The nanobody covered an acidic face of a MerR-family bacterial regulatory protein, where a glutamate-rich helix and the stretch after it run alongside a hydrophobic patch built around a tryptophan. Nothing here was measured: both the structures and the effects on binding were computed.

The target: MNNLTVLTGIIVEENDCFTLAELSRACDMPAEWILALVEEGVIEPVGSEDGHWQFSGRCLRRVRIIQRLESDLGLNLAGAALALELLEEVESLRNRIAVLER

The starting nanobody, numbered sequentially along its chain: QVQLQESGGGLVQAGGSLTLSCAVSGLTFGVLVNGWFRQAPGKEREFVAAIRRYSGNTYYTDSVKGRFTISRDNAKNTVFLQMNSLKPEDTAVYYCAAITGAGRRPLDNPSSYNYWGQGTQVTVSS

At the outset, the binder's CDR2 lay along the target helix from Glu32 to Glu40, with several hydrogen bonds converging on Glu39. CDR1 covered the target's Trp53, while CDR3 reached Pro45 and Glu40. This design was the first incumbent, and each mutant was made from and compared with the incumbent of the moment.

The first mutant was Phe29Val/Tyr54Lys/Gly101Val. In CDR1, Phe29 had rested on the target's Leu20, Gly51 and Trp53. In CDR2, Tyr54 had covered target residues Glu32, Leu35, Ala36 and Glu39, and in CDR3, Gly101 had grazed Trp53. Computed binding went down, and the binder could not be placed reliably. Lysine might seem suited to an acidic helix, but losing two aromatic rings may have cost more than the charge offered.

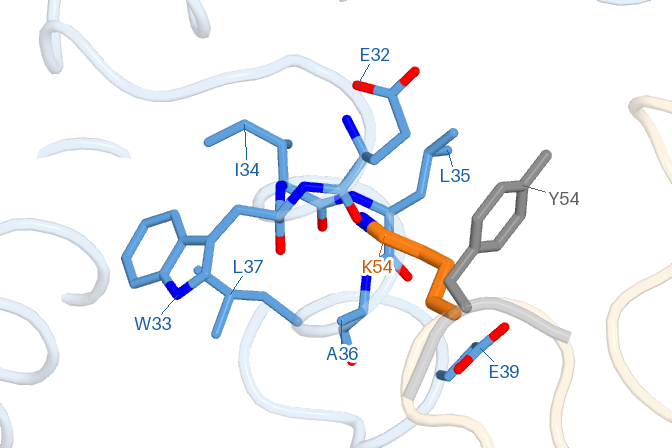
Tyr54Lys laid onto the earlier pose near target Glu32, Leu35, Ala36 and Glu39, with the old side chain gray, the new one orange and the target blue. These views use one predicted model apiece and draw its polar contacts as dashes; some don't hold up in repeat predictions, and the text doesn't count them.

Thr100Ser trimmed a CDR3 residue that had no steady contact. This mutant was predicted to bind better and became the incumbent. Ser100 touched and hydrogen-bonded to the target's Glu49, perhaps because removing the methyl group let the hydroxyl turn toward it.

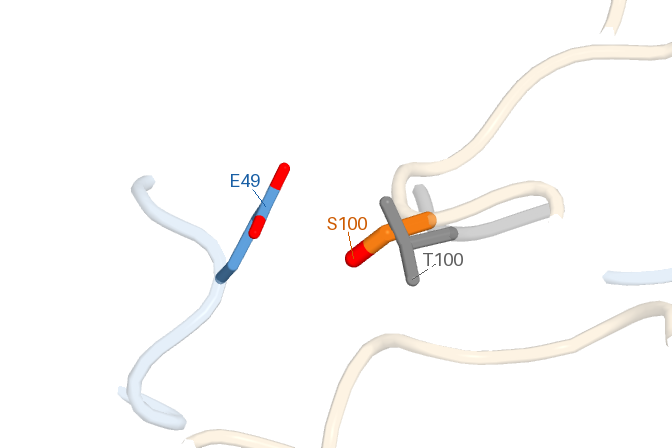
Thr100Ser beside target Glu49.

Leu32Tyr/Ala102Phe/Tyr115Phe came next. The binder's Leu32 had sat against target Glu39 and Trp53, Ala102 against Pro45, and Tyr115 had hydrogen-bonded to Glu49. Predicted affinity fell sharply, with no dependable pose. Crowding by two new rings and the loss of a hydroxyl were both plausible causes.

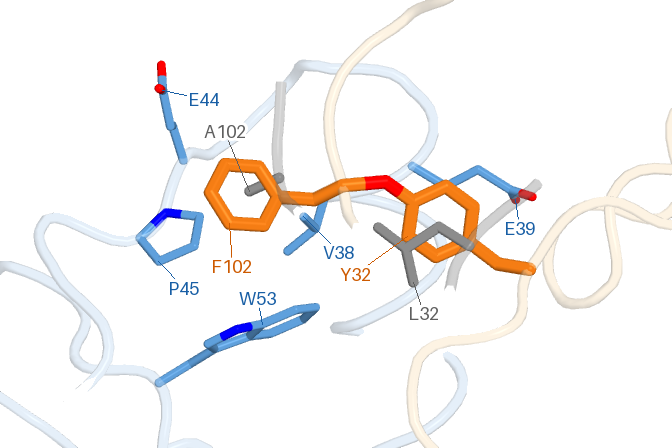
Ala102Phe and Leu32Tyr near target Glu39, Pro45 and Trp53.

Leu32Val/Ala102Pro revisited the two binder residues lying on Glu39, Trp53 and Pro45. It underperformed badly in silico and found no settled placement. Valine has less reach than leucine, and proline constrains the backbone, so either could have spoiled the fit.

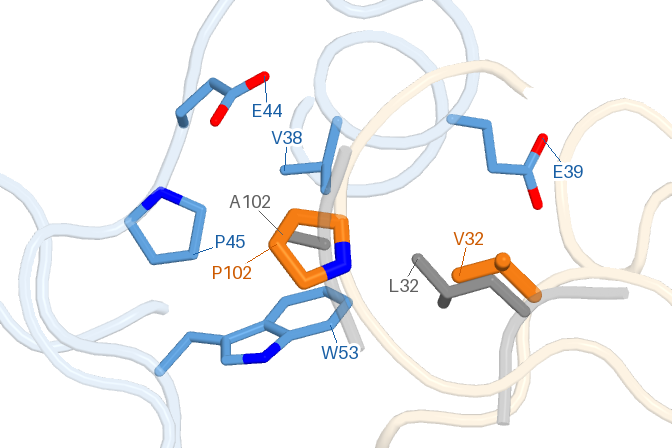
Ala102Pro and Leu32Val near target Glu39, Pro45 and Trp53.

Tyr59Pro altered a CDR2 residue that did not consistently touch the target. Computed binding was essentially unchanged, and the incumbent stayed. Proline also stayed clear of the target, although the binder's Ser55 gained a hydrogen bond to Glu40.

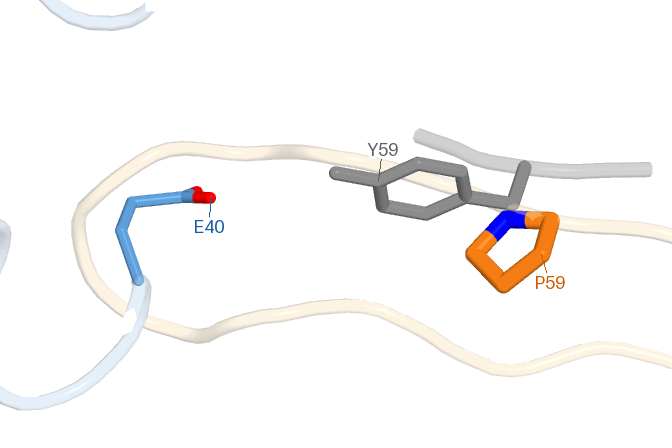
Tyr59Pro with target Glu40.

In Gly30Glu/Arg52Phe/Gly103Phe, the binder's Gly30 had brushed Glu49 and Trp53, Arg52 had leaned on Glu39 and hydrogen-bonded to its backbone, and Gly103 had just reached Glu44. The mutant was predicted to bind far worse, and its position was uncertain. Adding a carboxylate and removing a positive charge probably suited this acidic surface poorly, though the added bulk could also have mattered.

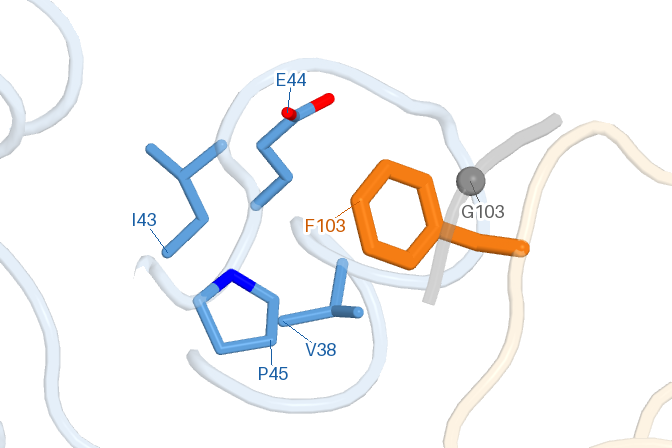
Gly103Phe near target Val38, Ile43, Glu44 and Pro45.

Arg52Met/Ser55Thr changed two CDR2 residues that had each hydrogen-bonded to the target's Glu39, Ser55 through its own backbone. The pair was predicted to boost binding and was carried forward. Met52 still lay against Glu39, without arginine's hydrogen bond. Thr55 kept the backbone bond, added another to Glu39, and nestled against Ala36 and Glu40. That closer fit may explain the gain, but neither change was tested alone.

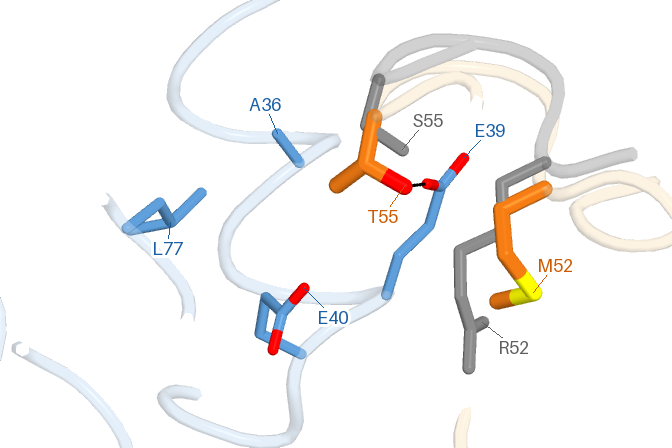
Ser55Thr and Arg52Met beside target Ala36, Glu39 and Glu40.

Tyr54Phe removed the hydroxyl from the binder ring covering Glu32, Leu35, Ala36 and Glu39. Predicted affinity fell. Phenylalanine kept all those contacts and the backbone bond to Glu39, and the binder's Arg104 even regained an earlier hydrogen bond to the Glu40 backbone. The contacts did not explain the loss.

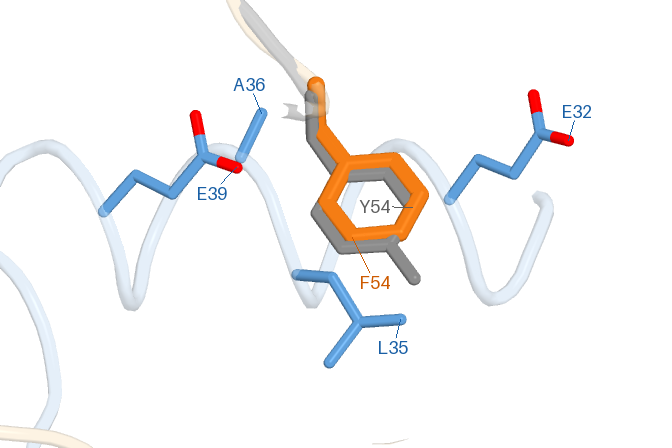
Tyr54Phe against target Glu32, Leu35, Ala36 and Glu39.

Met52Asn/Tyr54Ile/Arg104Glu replaced the methionine on Glu39, the tyrosine on the target helix, and a CDR3 arginine that only skimmed Glu40 and Gly41 in the incumbent. Computed binding dropped steeply, leaving no trustworthy pose. Lost packing and a new negative charge near Glu40 may both have contributed.

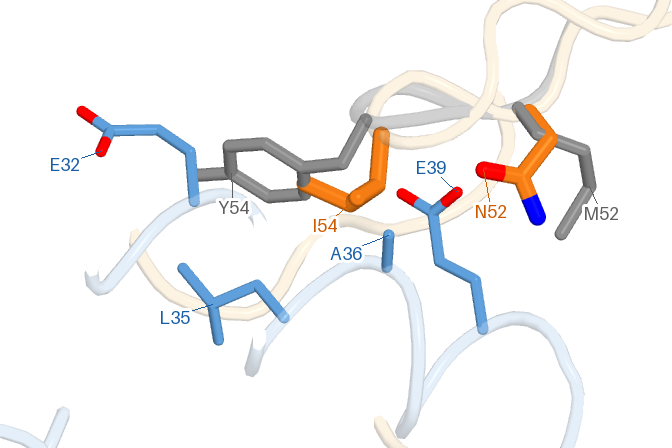
Tyr54Ile and Met52Asn laid onto the earlier pose near target Glu32, Leu35, Ala36 and Glu39.

Gly30Ile put a branched side chain where CDR1 had only lightly touched the target's Trp53. This was predicted to diminish binding greatly, and no clear pose emerged. With the surrounding residues as they were, there may have been too little room for isoleucine.

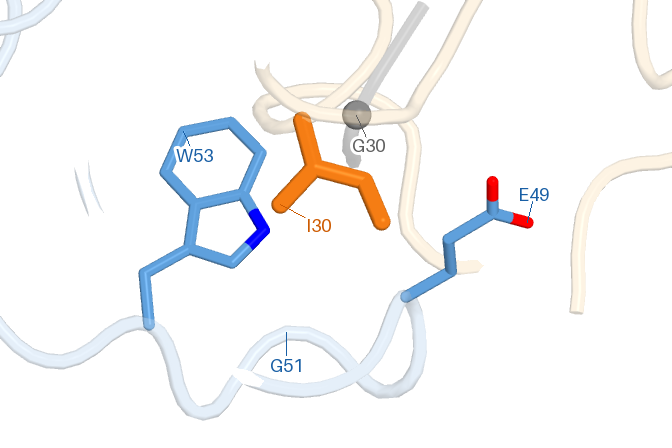
Gly30Ile near target Glu49, Gly51 and Trp53.

Phe29Val/Ser112Asn paired a change to the ring on Leu20, Gly51 and Trp53 with one at a CDR3 serine lacking any stable contact. The mutant underperformed in silico. Val29 merely grazed the target's Leu35 and Gly51, while Asn112 found no partner, which pointed toward lost CDR1 packing.

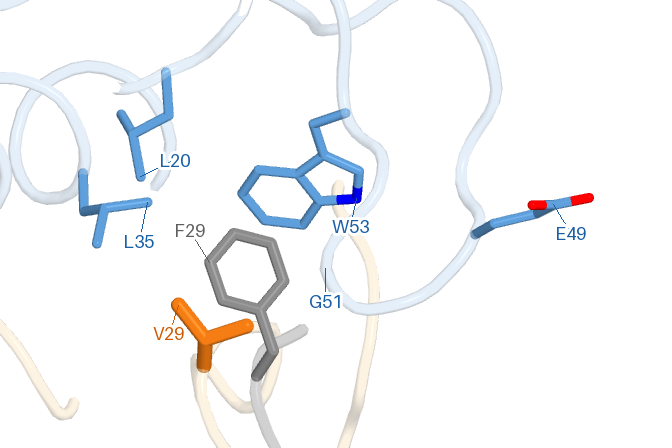
Phe29Val near target Leu20, Leu35, Gly51 and Trp53.

Gly103Pro stiffened CDR3 at a position that now had no regular contact. Predicted affinity held about level, so the change was not kept. Pro103 settled onto the target's Val38 and Glu39, and the binder's Phe29 traded Gly51 for Leu35. The proline fitted, but its contacts brought no evident benefit here.

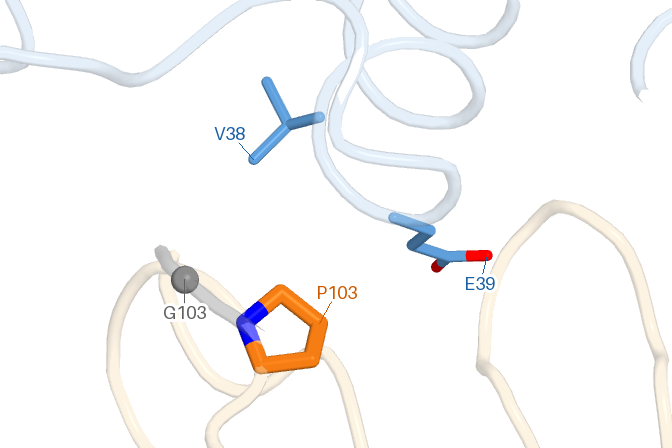
Gly103Pro beside target Val38 and Glu39, with the old binder laid onto the new pose.

Phe29Val was then made alone, again removing the ring from Leu20, Gly51 and Trp53. Computed binding went down. Valine made only glancing contact with the target's Asp50 and Gly51, and a restored bond from Arg104 to the Glu40 backbone did not compensate. By itself, valine seemed too small to cover the hydrophobic patch.

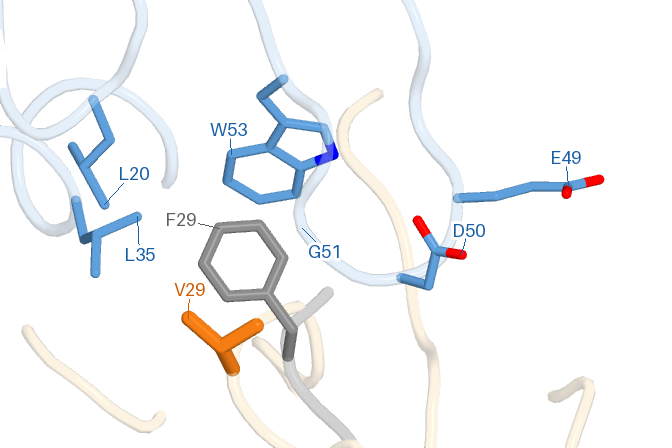
Phe29Val near target Leu20, Asp50, Gly51 and Trp53.

Phe29Ser/Tyr54Phe changed both the binder ring on the Trp53 patch and the one on the helix. It was predicted to bind worse. Ser29 scarcely reached Asp50, Gly51 and Trp53, while Phe54 kept the tyrosine's contacts. Since Tyr54Phe alone had already been unfavorable, serine's share was unclear.

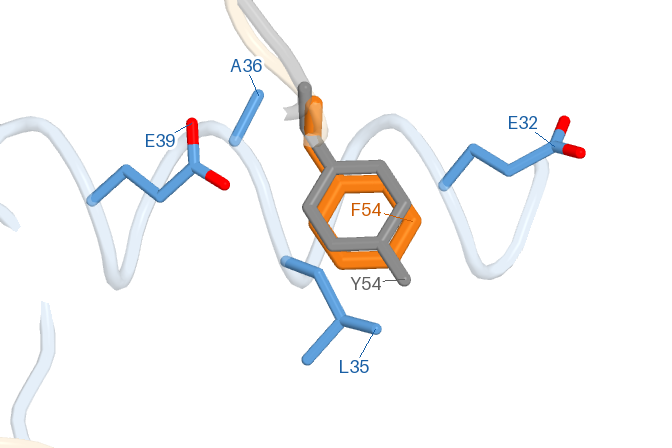
Tyr54Phe beside target Glu32, Leu35, Ala36 and Glu39.

In Arg53Lys/Tyr54Leu/Arg104Ile, the binder's Arg53 had bonded to Glu39 through its backbone, Tyr54 had spanned the helix, and Arg104 had lain at the edge of Glu40 and Gly41. Predicted affinity fell a long way, and the complex was poorly defined. Leucine may have been a poor substitute for the flat ring, but the three effects could not be separated.

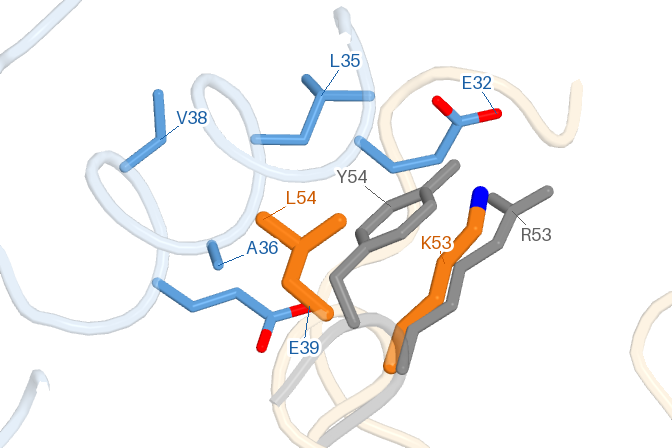
Tyr54Leu and Arg53Lys laid onto the earlier pose near target Leu35, Ala36 and Glu39.

Phe29Ser/Tyr54Phe/Asp108Arg repeated the changes on the Trp53 patch and the helix, adding one at a CDR3 aspartate with no lasting target contact. The mutant was predicted to bind much worse and had no convincing pose. Because the double mutant had retained one, Asp108Arg appeared harmful in this setting, possibly by disturbing the shape of CDR3.

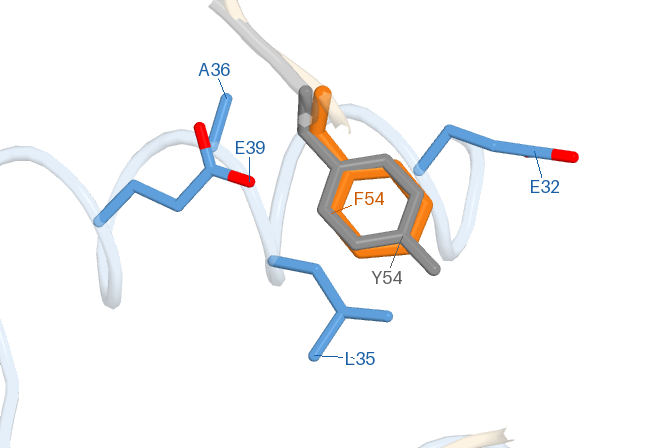
Tyr54Phe near target Glu32, Leu35, Ala36 and Glu39.

Phe29Val/Gly30Ile/Gly103Pro combined three changes already tried singly. Phe29 had covered Leu20, Gly51 and Trp53, Gly30 had brushed Trp53, and Gly103 had lacked a steady partner. Computed binding went up greatly, making this the new incumbent. The pose shifted: Val29 moved onto the target's Asp50, Ile30 took up Leu35 and Trp53, and Pro103 lay on Val38 and Glu39. The binder's Leu32 left Trp53 for Leu35 and Val38, and Ser100 bonded to the Glu49 backbone. Shrinking residue 29 probably made room for Ile30, which in turn replaced the lost hydrophobic contact. None of the three had helped alone, and whether the proline was necessary remained untested.

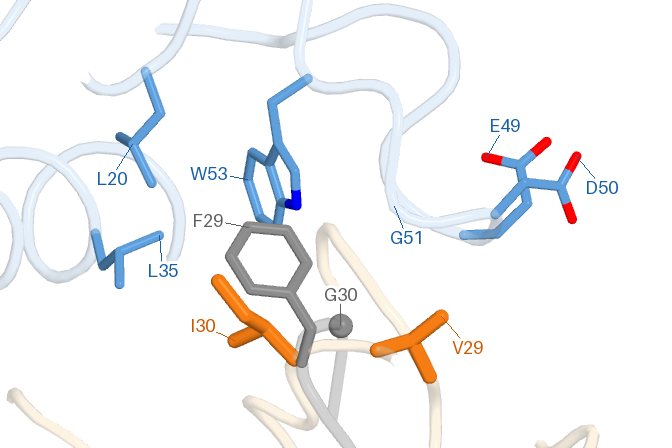
Phe29Val and Gly30Ile near target Leu35, Asp50 and Trp53.

That mutant was the best overall, carrying Phe29Val/Gly30Ile/Arg52Met/Ser55Thr/Thr100Ser/Gly103Pro. It was predicted to bind far better than the starting nanobody, although its modelled interface was only moderately certain.

The final sequence: QVQLQESGGGLVQAGGSLTLSCAVSGLTVIVLVNGWFRQAPGKEREFVAAIMRYTGNTYYTDSVKGRFTISRDNAKNTVFLQMNSLKPEDTAVYYCAAISGAPRRPLDNPSSYNYWGQGTQVTVSS

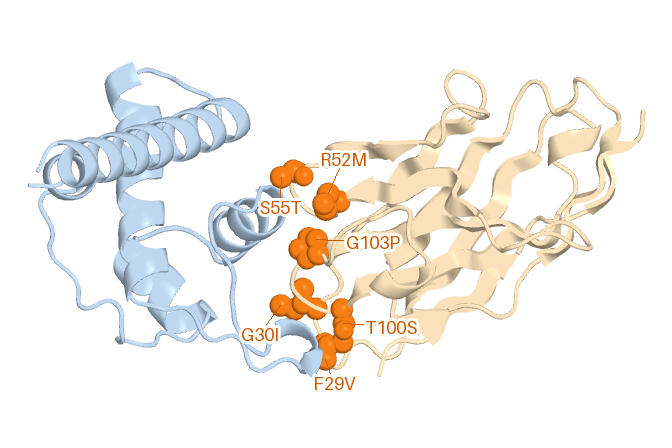
The whole final complex, with the target pale blue, the binder pale orange and side chains that differ from the start as orange spheres.

For this target, the predictions favored a CDR2 fitted closely to the helix. Binder residues 53 to 55 supplied backbone hydrogen bonds to Glu39, with tyrosine preferred at 54, methionine and threonine working as a pair at 52 and 55, and Asn57 bonding to Glu40. The target's Leu35, Val38 and Trp53 called for hydrophobic cover, best provided by Val29 and Ile30 together, alongside Leu32 and Pro103. In CDR3, the predictions favored a small hydroxyl-bearing residue at 100 for Glu49, and alanine at 102, which lay on Pro45 and bonded to Ser48 through its backbone. They argued against replacing Tyr54, shrinking residue 29 alone or enlarging residue 30 alone. Less firmly, since these came only in combinations, they discouraged changing Leu32 or Ala102, reversing the charge at 108, or adding carboxylates opposite this acidic face.